# Mutations at a nanobody interface with a SufE family protein

## The starting complex

The target is a SufE family protein from Balneatrix alpica, and the binder is a 121-residue nanobody. All structures and binding outcomes are computer predictions, not measurements.

Target sequence: MTAITQADALMQLRQHPWLEQSRATLLQPLMQANGWEGRYRELMRLGKELPALPATLLAQAEPIQGCESAVNWVYGLAEDQRFYCWLDGDARIIKGLLAILLLQVNGQPLAQLQTWDGAEDFAALQLERHLSPSRGNGLRLIRQRIQAAISELSQPS

Starting nanobody: QVQLVESGGGLVQAGGSLRLSCAASGFTSDELIVWWYRQAPGKEREWVAAIHPLTGNIWYADSVKGRFTISRDNAKNTVYLQMNSLKPEDTAVYYCNVDDLDSSDPDADYWGQGTQVTVSA

Predicted starting complex, target first:
């Protein structure tokens, strides 16, 4: 599946509840947590609060290949030249990782995402140490798929 | 059917040692972080140590570093907390917690009943 281009579906992406909230406010408990235990608990709580992919978009959702748990998403470029997406997954740890990635890219100008690789917050928070190799690989595949979508939307037709 | 059973608590003099056990059963995933927490009377629960059974990564709270050692026996599905150089301020109920990272249940966070550790002066 490719990017959503239909006006109705793009409107649904722009209704993501976290677009109405400050990224800084949503991430503050994670960024301010004391030690790795606090960061881990806040990551799990953030993932629990990740808005689920609406049923009205599920038929259009793309699975991200290679992940051990289900990861699905929908994305598109709106007329304001901003990238919009809805990310969802089944596993608790994956939902936490998706939440961080979503907050980095959702609603951002596509031009500003050209150098996005998704690594920055994970290194700064030292979260990758908490991941098994299979979960670390899954995070890499998710980041690569989002980078590919950004590149795809940036290409002249 | 998920069950966590702590054991090994008791009364010990300051400077002494105890070894706590957390036996876990009923889990279908190996992406589990096993935690030890403690709660003293009138205080908030605080974490003590953690182990990731797959990666072998281990973490300690600053208050117990150098005195406590967490370890595992995967054949027995049991995690141990070796507590040395015990102090009266280590007196608490010690809880085992398992956080199932792979569950699709957002509340897959399991606690044992706790085991009492009392350290006399």
């Amino acid at each position: 599946m490719t990017a959503i281009t239909q006006a109705d579906a793009l409107m649904q992406l722009r209704q993501h509840p976290w677009l109405e909230q400050s990224r800084a406010t949503l991430l503050q408990p994670l960024m301010q947590a004391n030690g790795w235990e606090g960061r881990y608990r806040e990551l799990m709580r953030l993932g629990k609060e990740l808005p689920a992919l609406p049923a009205t978009l599920l038929a259009q959702a793309e699975p991200i290949q290679g992940c051990e748990s289900a990861v699905n998403w929908v994305y598109g470029l709106a007329e304001d030249q901003r990238f919009y997406c809805w990310l969802d997954g089944d596993a608790r740890i994956i939902k936490g990782l998706l939440a961080i990635l979503l907050l980095q890219v959702n609603g951002q100008p596509l031009a500003q995402l050209q150098t996005w690789d998704g690594a920055e917050d994970f290194a700064a928070l030292q979260l990758e140490r908490h991941l098994s190799p299979s979960r670390g690989n899954g995070l890499r595949l998710i980041r690569q798929r989002i980078q590919a979508a950004i590149s795809e939307l940036s290409q002249p037709s | 059917q998920v069950q966590l059973v702590e054991s090994g608590g008791g009364l010990v003099q300051a400077g002494g040692s105890l070894r706590l056990s957390c036996a876990a059963s009923g889990f279908t995933s190996d992406e589990l972080i096993v935690w030890w927490y403690r709660q003293a009377p009138g205080k908030e629960r605080e974490w003590v140590a953690a182990i990731h059974p797959l990666t072998g990564n281990i973490w300690y709270a600053d208050s117990v570093k150098g005195r406590f050692t967490i370890s595992r026996d995967n054949a027995k599905n049991t995690v141990y907390l070796q507590m040395n150089s015990l102090k009266p301020e280590d007196t608490a109920v010690y809880y085992c917690n398992v956080d199932d990272l792979d569950s699709s249940d957002p509340d897959a966070d399991y606690w044992g009943q706790g085991t009492q550790v009392t350290v006399s002066a």

Numbering is sequential along each chain and follows no antibody scheme. The nanobody's I33, W35, Y37, W47 and W59 meet a helical target surface that includes W36, E37, Y40 and R41. Its acidic CDR3 forms salt bridges with target R41, K48, R92 and R135, while the loop's backbone hydrogen-bonds to target R92 and I93. Each mutant is compared with the template, the best design up to that point, and all mutations are in the nanobody.

## CDR1 and the CDR3 loop

With E31Y and D107Q, the modelled interface deteriorates. In the template, E31 in CDR1 hydrogen-bonds to target S132, and D107 in CDR3 pairs with target K48. Both replacements remove a negative charge near basic target residues, but the mutant cannot be placed reliably, so the cause is unresolved.

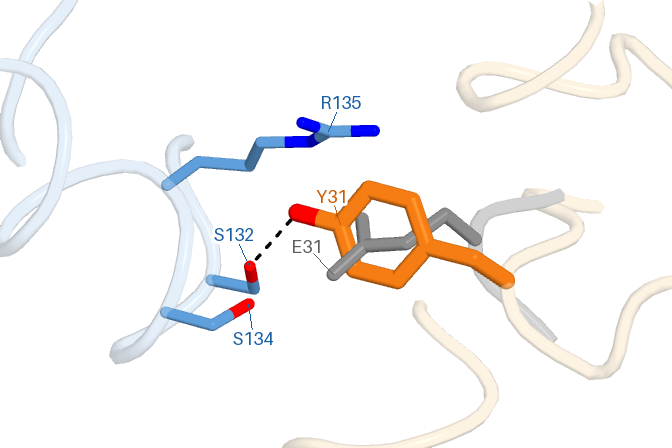
E31Y near target S132, S134 and R135, with the old side chain gray, the new one orange and target residues blue. Only one of the repeated predictions is pictured each time, with dashes for its possible hydrogen bonds; the discussion ignores those that don't recur across predictions.

D102Q leaves the prediction essentially unchanged. The salt bridge from D102 to target R135 disappears, and glutamine only grazes target E68, A91 and R135. Nanobody E31 now pairs with that arginine, which may compensate. The template stays.

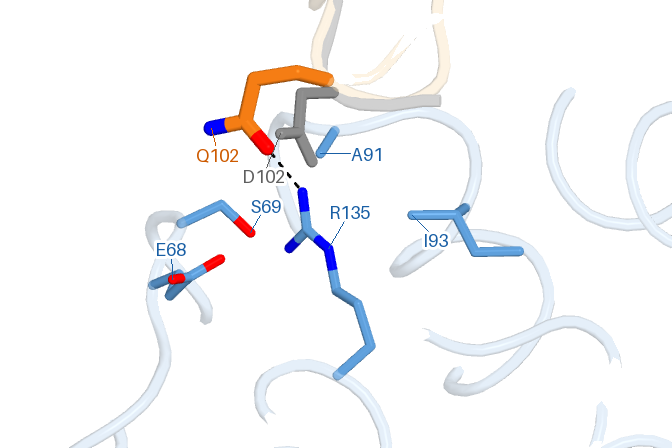
D102Q beside target E68, A91, I93 and R135.

The mutant carrying E31T and P106W comes out behind in the prediction. It alters the hydrogen-bond partner of target S132 and replaces a proline that rests against target K48 and bonds to target R92 through its backbone. Tryptophan is bulkier and restrains the backbone less, but no dependable pose is available to test that explanation.

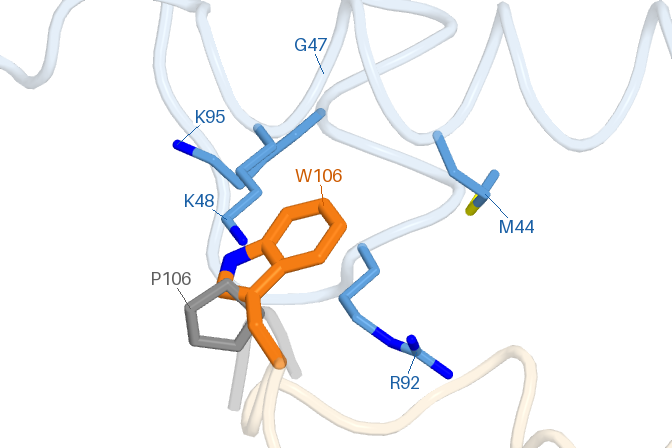
P106W near target M44, K48 and R92.

For L101I with S103N, the predicted effect is strongly negative. L101 lies against target Y40, M44 and I93 and makes backbone-to-backbone hydrogen bonds with target R92 and I93. S103 also bonds to the target R92 backbone. The mutant's placement is uncertain, and a disturbed loop shape is only one possible reason.

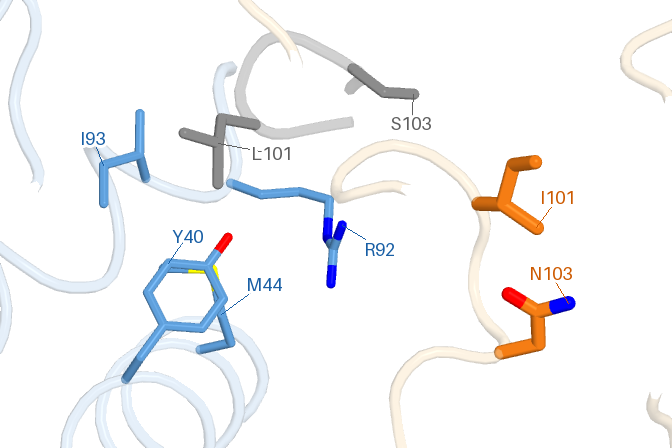
L101I and S103N laid onto the template's pose, with target Y40, M44, R92 and I93.

Combining D99Q and S103I makes the modelled interface deteriorate sharply. D99 touches and hydrogen-bonds to target Y40 and forms salt bridges with target R41 and R92. Glutamine is longer and uncharged, while isoleucine adds a branched hydrophobe where the backbones meet. No reliable complex emerges, and the two effects cannot be separated.

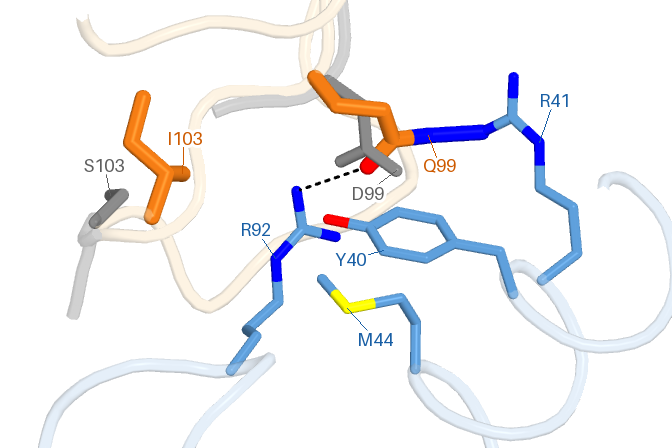
D99Q and S103I with target Y40, R41, M44 and R92.

S103Y with D105Y comes out far behind in the prediction. Large rings replace the serine at the backbone contact and an aspartate that only brushes target R92, and again the binding geometry is undefined. These three large losses all replace S103, which suggests that serine suits the loop, although each includes another mutation.

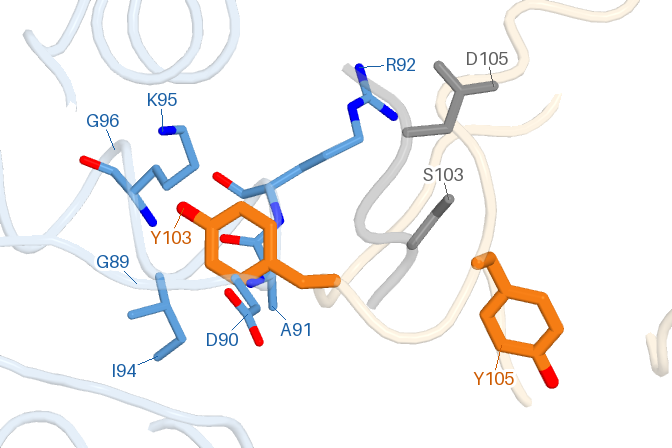
S103Y and D105Y laid onto the template's pose, near target D90, A91, R92 and K95.

## CDR2 and the helical face

With P53V, the modelled interface improves greatly. Neither proline nor valine at this CDR2 position keeps a steady contact with the target, so contacts do not explain the gain. Removing the proline ring might let the loop settle differently. This mutant becomes the template.

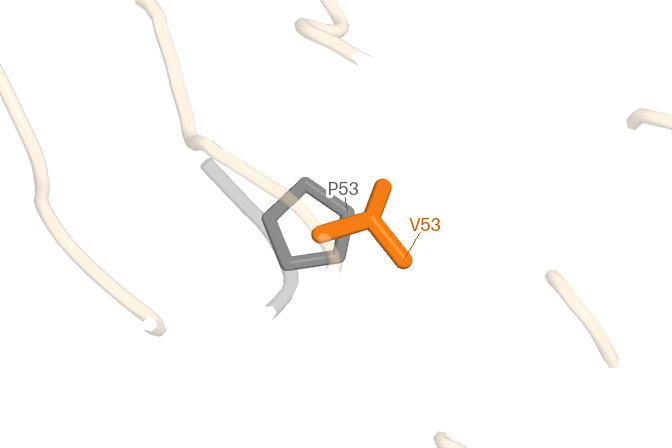
P53V, with no target residue close enough to be drawn.

The predicted effect of W35L with D102N is positive. In CDR1, W35 covers target W36, E37 and Y40, whereas the smaller leucine touches only the tryptophan. N102 hydrogen-bonds to target R135 in place of the salt bridge. Nanobody E31 gives up target S132 and pairs with target R135, despite approaching the like charge of target E68. The arginine thus keeps a charged partner, though neither mutation can be credited alone. Both are carried forward.

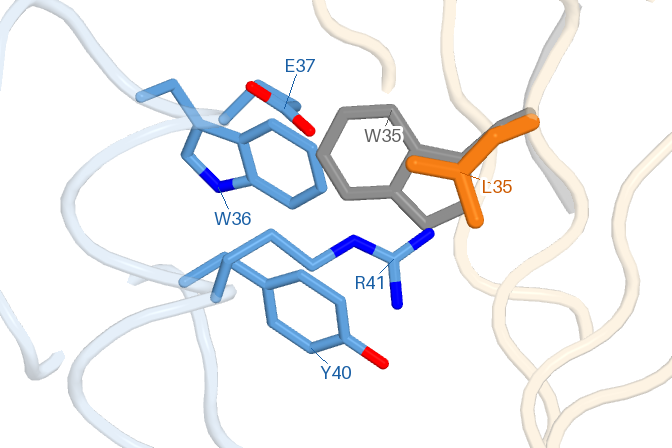
W35L facing target W36, E37, Y40 and R41.

W59F with D99S comes out ahead in the prediction. In CDR2, phenylalanine preserves the packing against target W36 and R129. S99 gives up the salt bridges to target R41 and R92, but still contacts target Y40 and hydrogen-bonds to both it and target R92. Nanobody D109 gains a salt bridge to target R92, while L35 loses touch with target W36. A small polar residue may suffice at 99 with an acid nearby. Both mutations join the template.

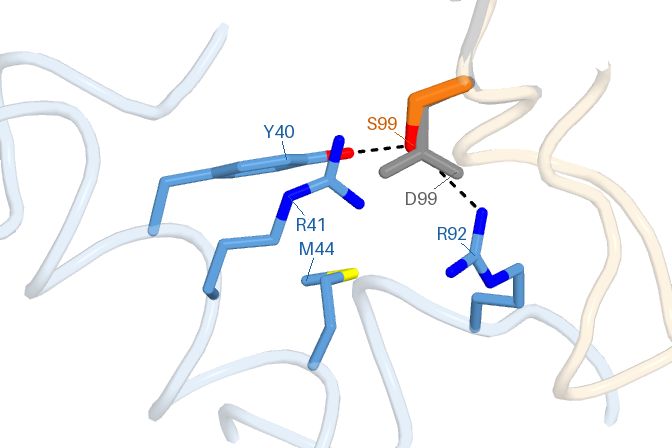
D99S among target Y40, R41, M44 and R92.

## Around the target's basic residues

When E31Q is paired with D109Y, the modelled interface deteriorates. Q31 hydrogen-bonds to target S132 in place of the salt bridge to target R135. Y109 lies against target R92 and hydrogen-bonds to it, but the salt bridges to target R41 and R92 are gone. Nanobody N97 also loses its bond to target R41, and S99 and L101 no longer pack against target Y40. Removing both acids plausibly costs more than the new contacts return.

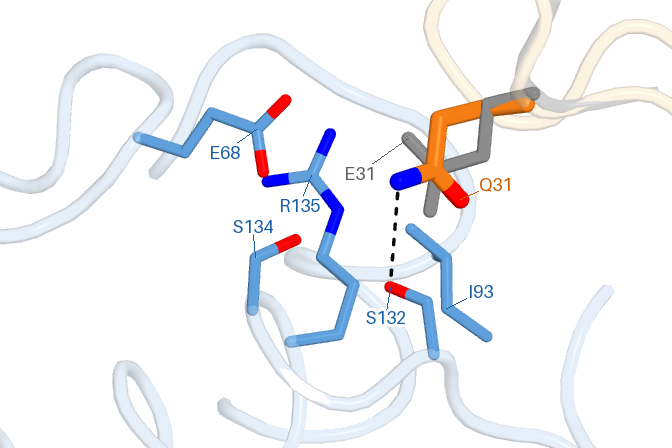
E31Q near target E68, S132 and R135.

S99T with S104Q has a negative predicted effect. Threonine keeps the contacts with target Y40 but not the hydrogen bond to target R92, and the backbone of nanobody D100 also releases that arginine. Q104 leans on target D90, which serine scarcely reaches. The added methyl at 99 may shift the loop, though the change at 104 could also be responsible.

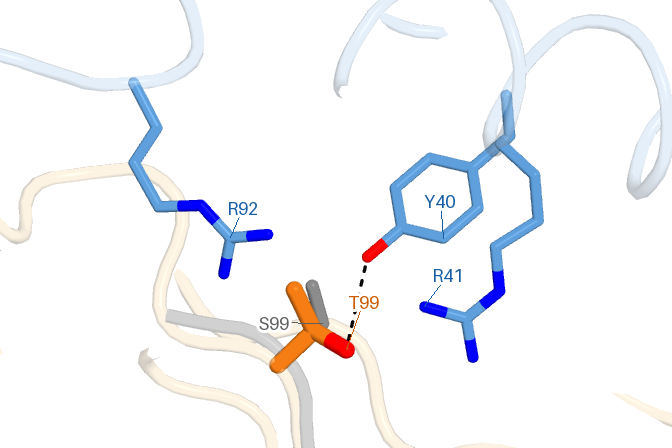
S99T beside target Y40, R41 and R92.

D105H with D107I falls far behind in the prediction. Neither new residue holds a steady target contact, so the salt bridge from D107 to target K48 is lost, along with the light touch of D105 on target R92. Packing of P106 on target K48 and of S99 on target Y40 also goes, as does the D100 backbone bond to target R92. These acids may help hold the loop against a positively charged surface.

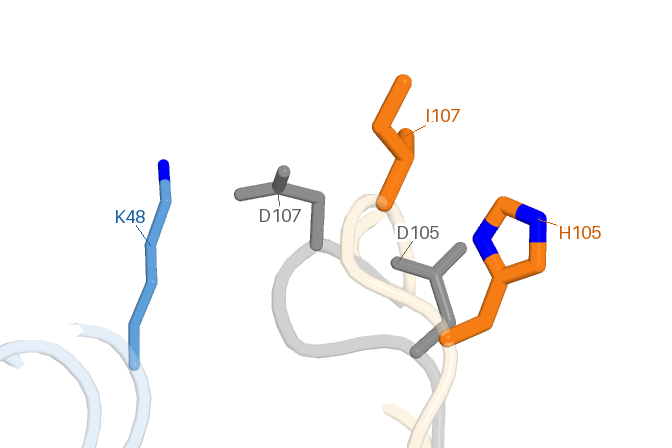
D107I and D105H, with target K48.

N102Y on its own has a strongly negative predicted effect. Asparagine hydrogen-bonds to target R135, whereas tyrosine only packs against it. Since the earlier glutamine is tolerated with little contact, ring bulk is a likelier cause than the missing bond alone.

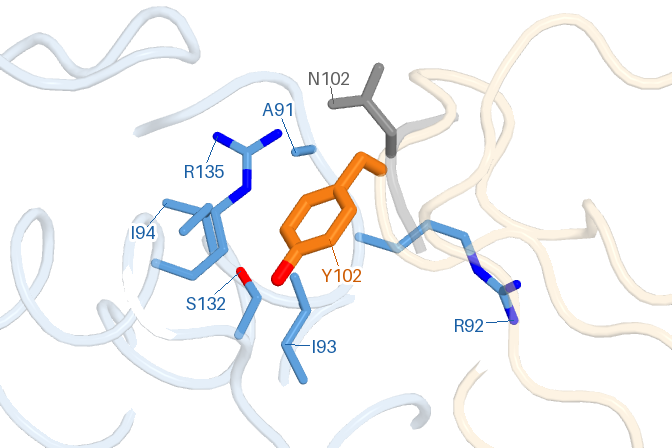
N102Y near target A91, I93, S132 and R135.

D100I with D109E comes out about level in the prediction. I100 keeps the backbone bond to target R92, and the longer acid at 109 pairs with target R41 but no longer with target R92. Nanobody L35 replaces L101 against target Y40, while N97 and N102 lose their bonds to target R41 and R135. The interface appears to absorb these shifts, and the template is retained.

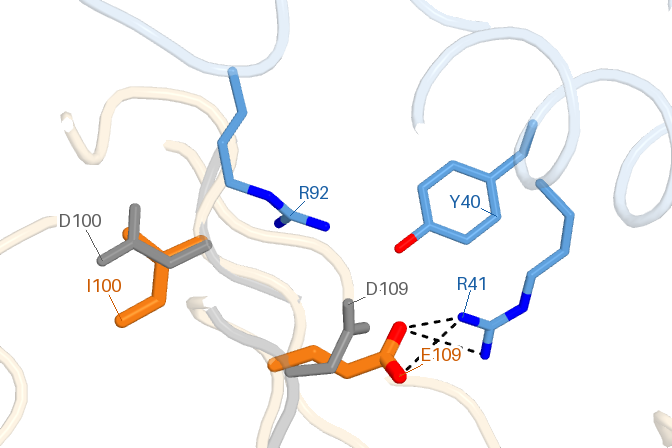
D109E and D100I with target Y40, R41 and R92.

## Packing near target W36 and Y40

F59M makes no appreciable difference to the modelled interface. Methionine stays on target W36 and exchanges target R129 for target N34 and G35. Nanobody L35 and A50 gain packing on target E37, and H52 on target W36, while framework Y37 loses its contacts with target E37 and R41. These changes seem to offset one another, and F59 stays.

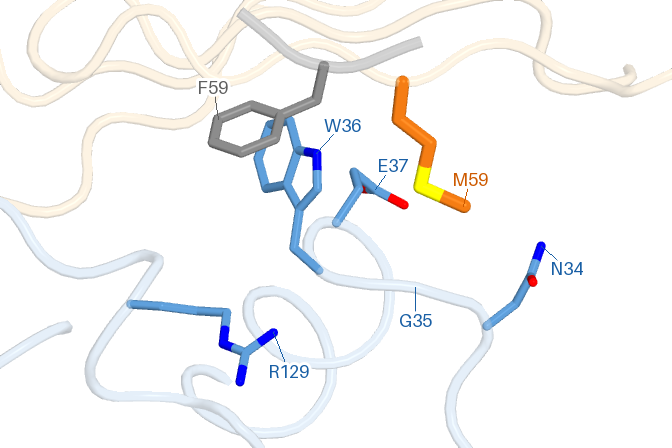
F59M near target N34, G35, W36 and R129.

The predicted effect of D100L is neutral, and it is not adopted. Leucine, like aspartate and isoleucine, bonds to target R92 through its backbone, which probably explains why the side chain matters little.

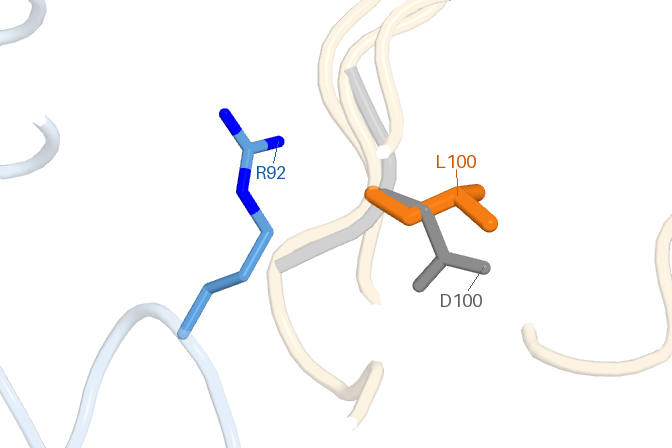
D100L beside target R92.

L101I with D109N roughly matches the template in the prediction and is not carried forward. Isoleucine retains the backbone bonds and the packing on target I93, but leaves target Y40, as does S99, while L35 gains that contact. N109 forms no salt bridges, and nanobody Y37 and N97 lose their bonds to target R41. The contacts do not explain why this costs so little. The tolerance of L101I here points toward S103N in the earlier pair, although the templates differ.

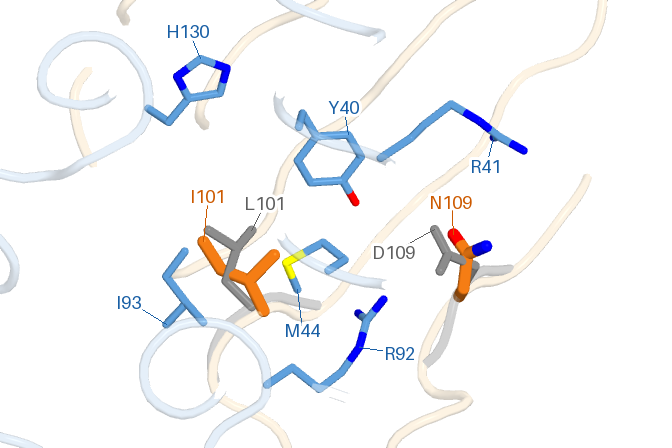
L101I and D109N with target Y40, R41, R92 and I93.

With F59V and S99L, the modelled interface deteriorates. Valine touches target W36 but not target R129. L99 rests against target R41 and cannot supply serine's hydrogen bonds to target Y40 and R92, a plausible source of the loss. Nanobody L35, A50 and H52 gain packing on target E37 or W36, while Y37 and W47 lose packing there.

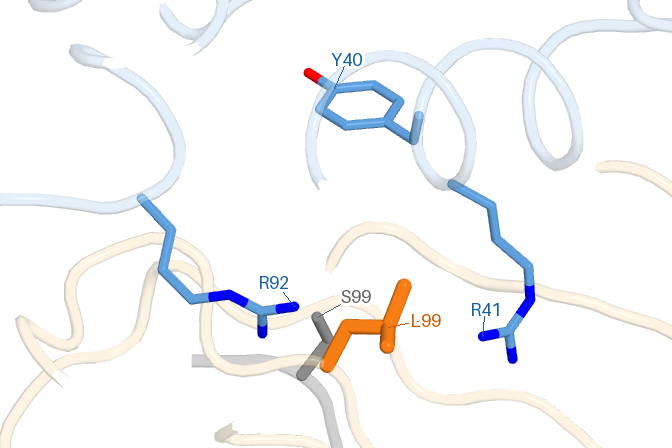
S99L among target Y40, R41 and R92.

## What the target asks of a binder

The best design carries W35L, P53V, W59F, D99S and D102N. It comes out far ahead of the start in the prediction, with a confidently modelled interface.

Final nanobody: QVQLVESGGGLVQAGGSLRLSCAASGFTSDELIVLWYRQAPGKEREWVAAIHVLTGNIFYADSVKGRFTISRDNAKNTVYLQMNSLKPEDTAVYYCNVSDLNSSDPDADYWGQGTQVTVSA

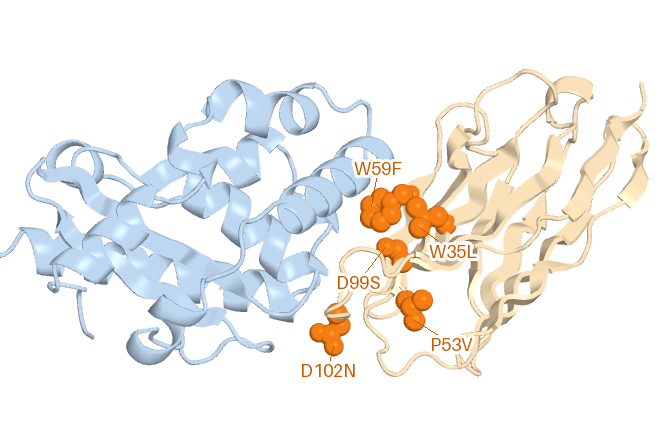
The final complex, with the target pale blue, the nanobody pale orange and side chains that differ from the start as orange spheres.

The predictions favor hydrophobic cover for target W36 and Y40, supplied by nanobody I33, W47, A50, F59 and L101, with methionine also acceptable at 59 and isoleucine at 101. Nanobody Y37 and N97 provide hydrogen bonds to target R41. Away from direct contact, valine is clearly preferred to proline at 53.

Target R92 and I93 anchor the CDR3 backbone. Here the predictions favor serine at nanobody positions 99 and 103, proline at 106 and a compact polar residue at 102, facing target R135. Acids at 31 and 107 appear worth keeping for target R135 and K48. D109 pairs with target R41 and R92, yet this position tolerates glutamate or asparagine, and position 100 accepts aliphatic side chains.

The clearest substitution to avoid is tyrosine at 102. Larger residues at 99 or 103, and joint removal of the acids at 105 and 107, are also disfavored in the predictions, although that evidence comes only from paired mutations.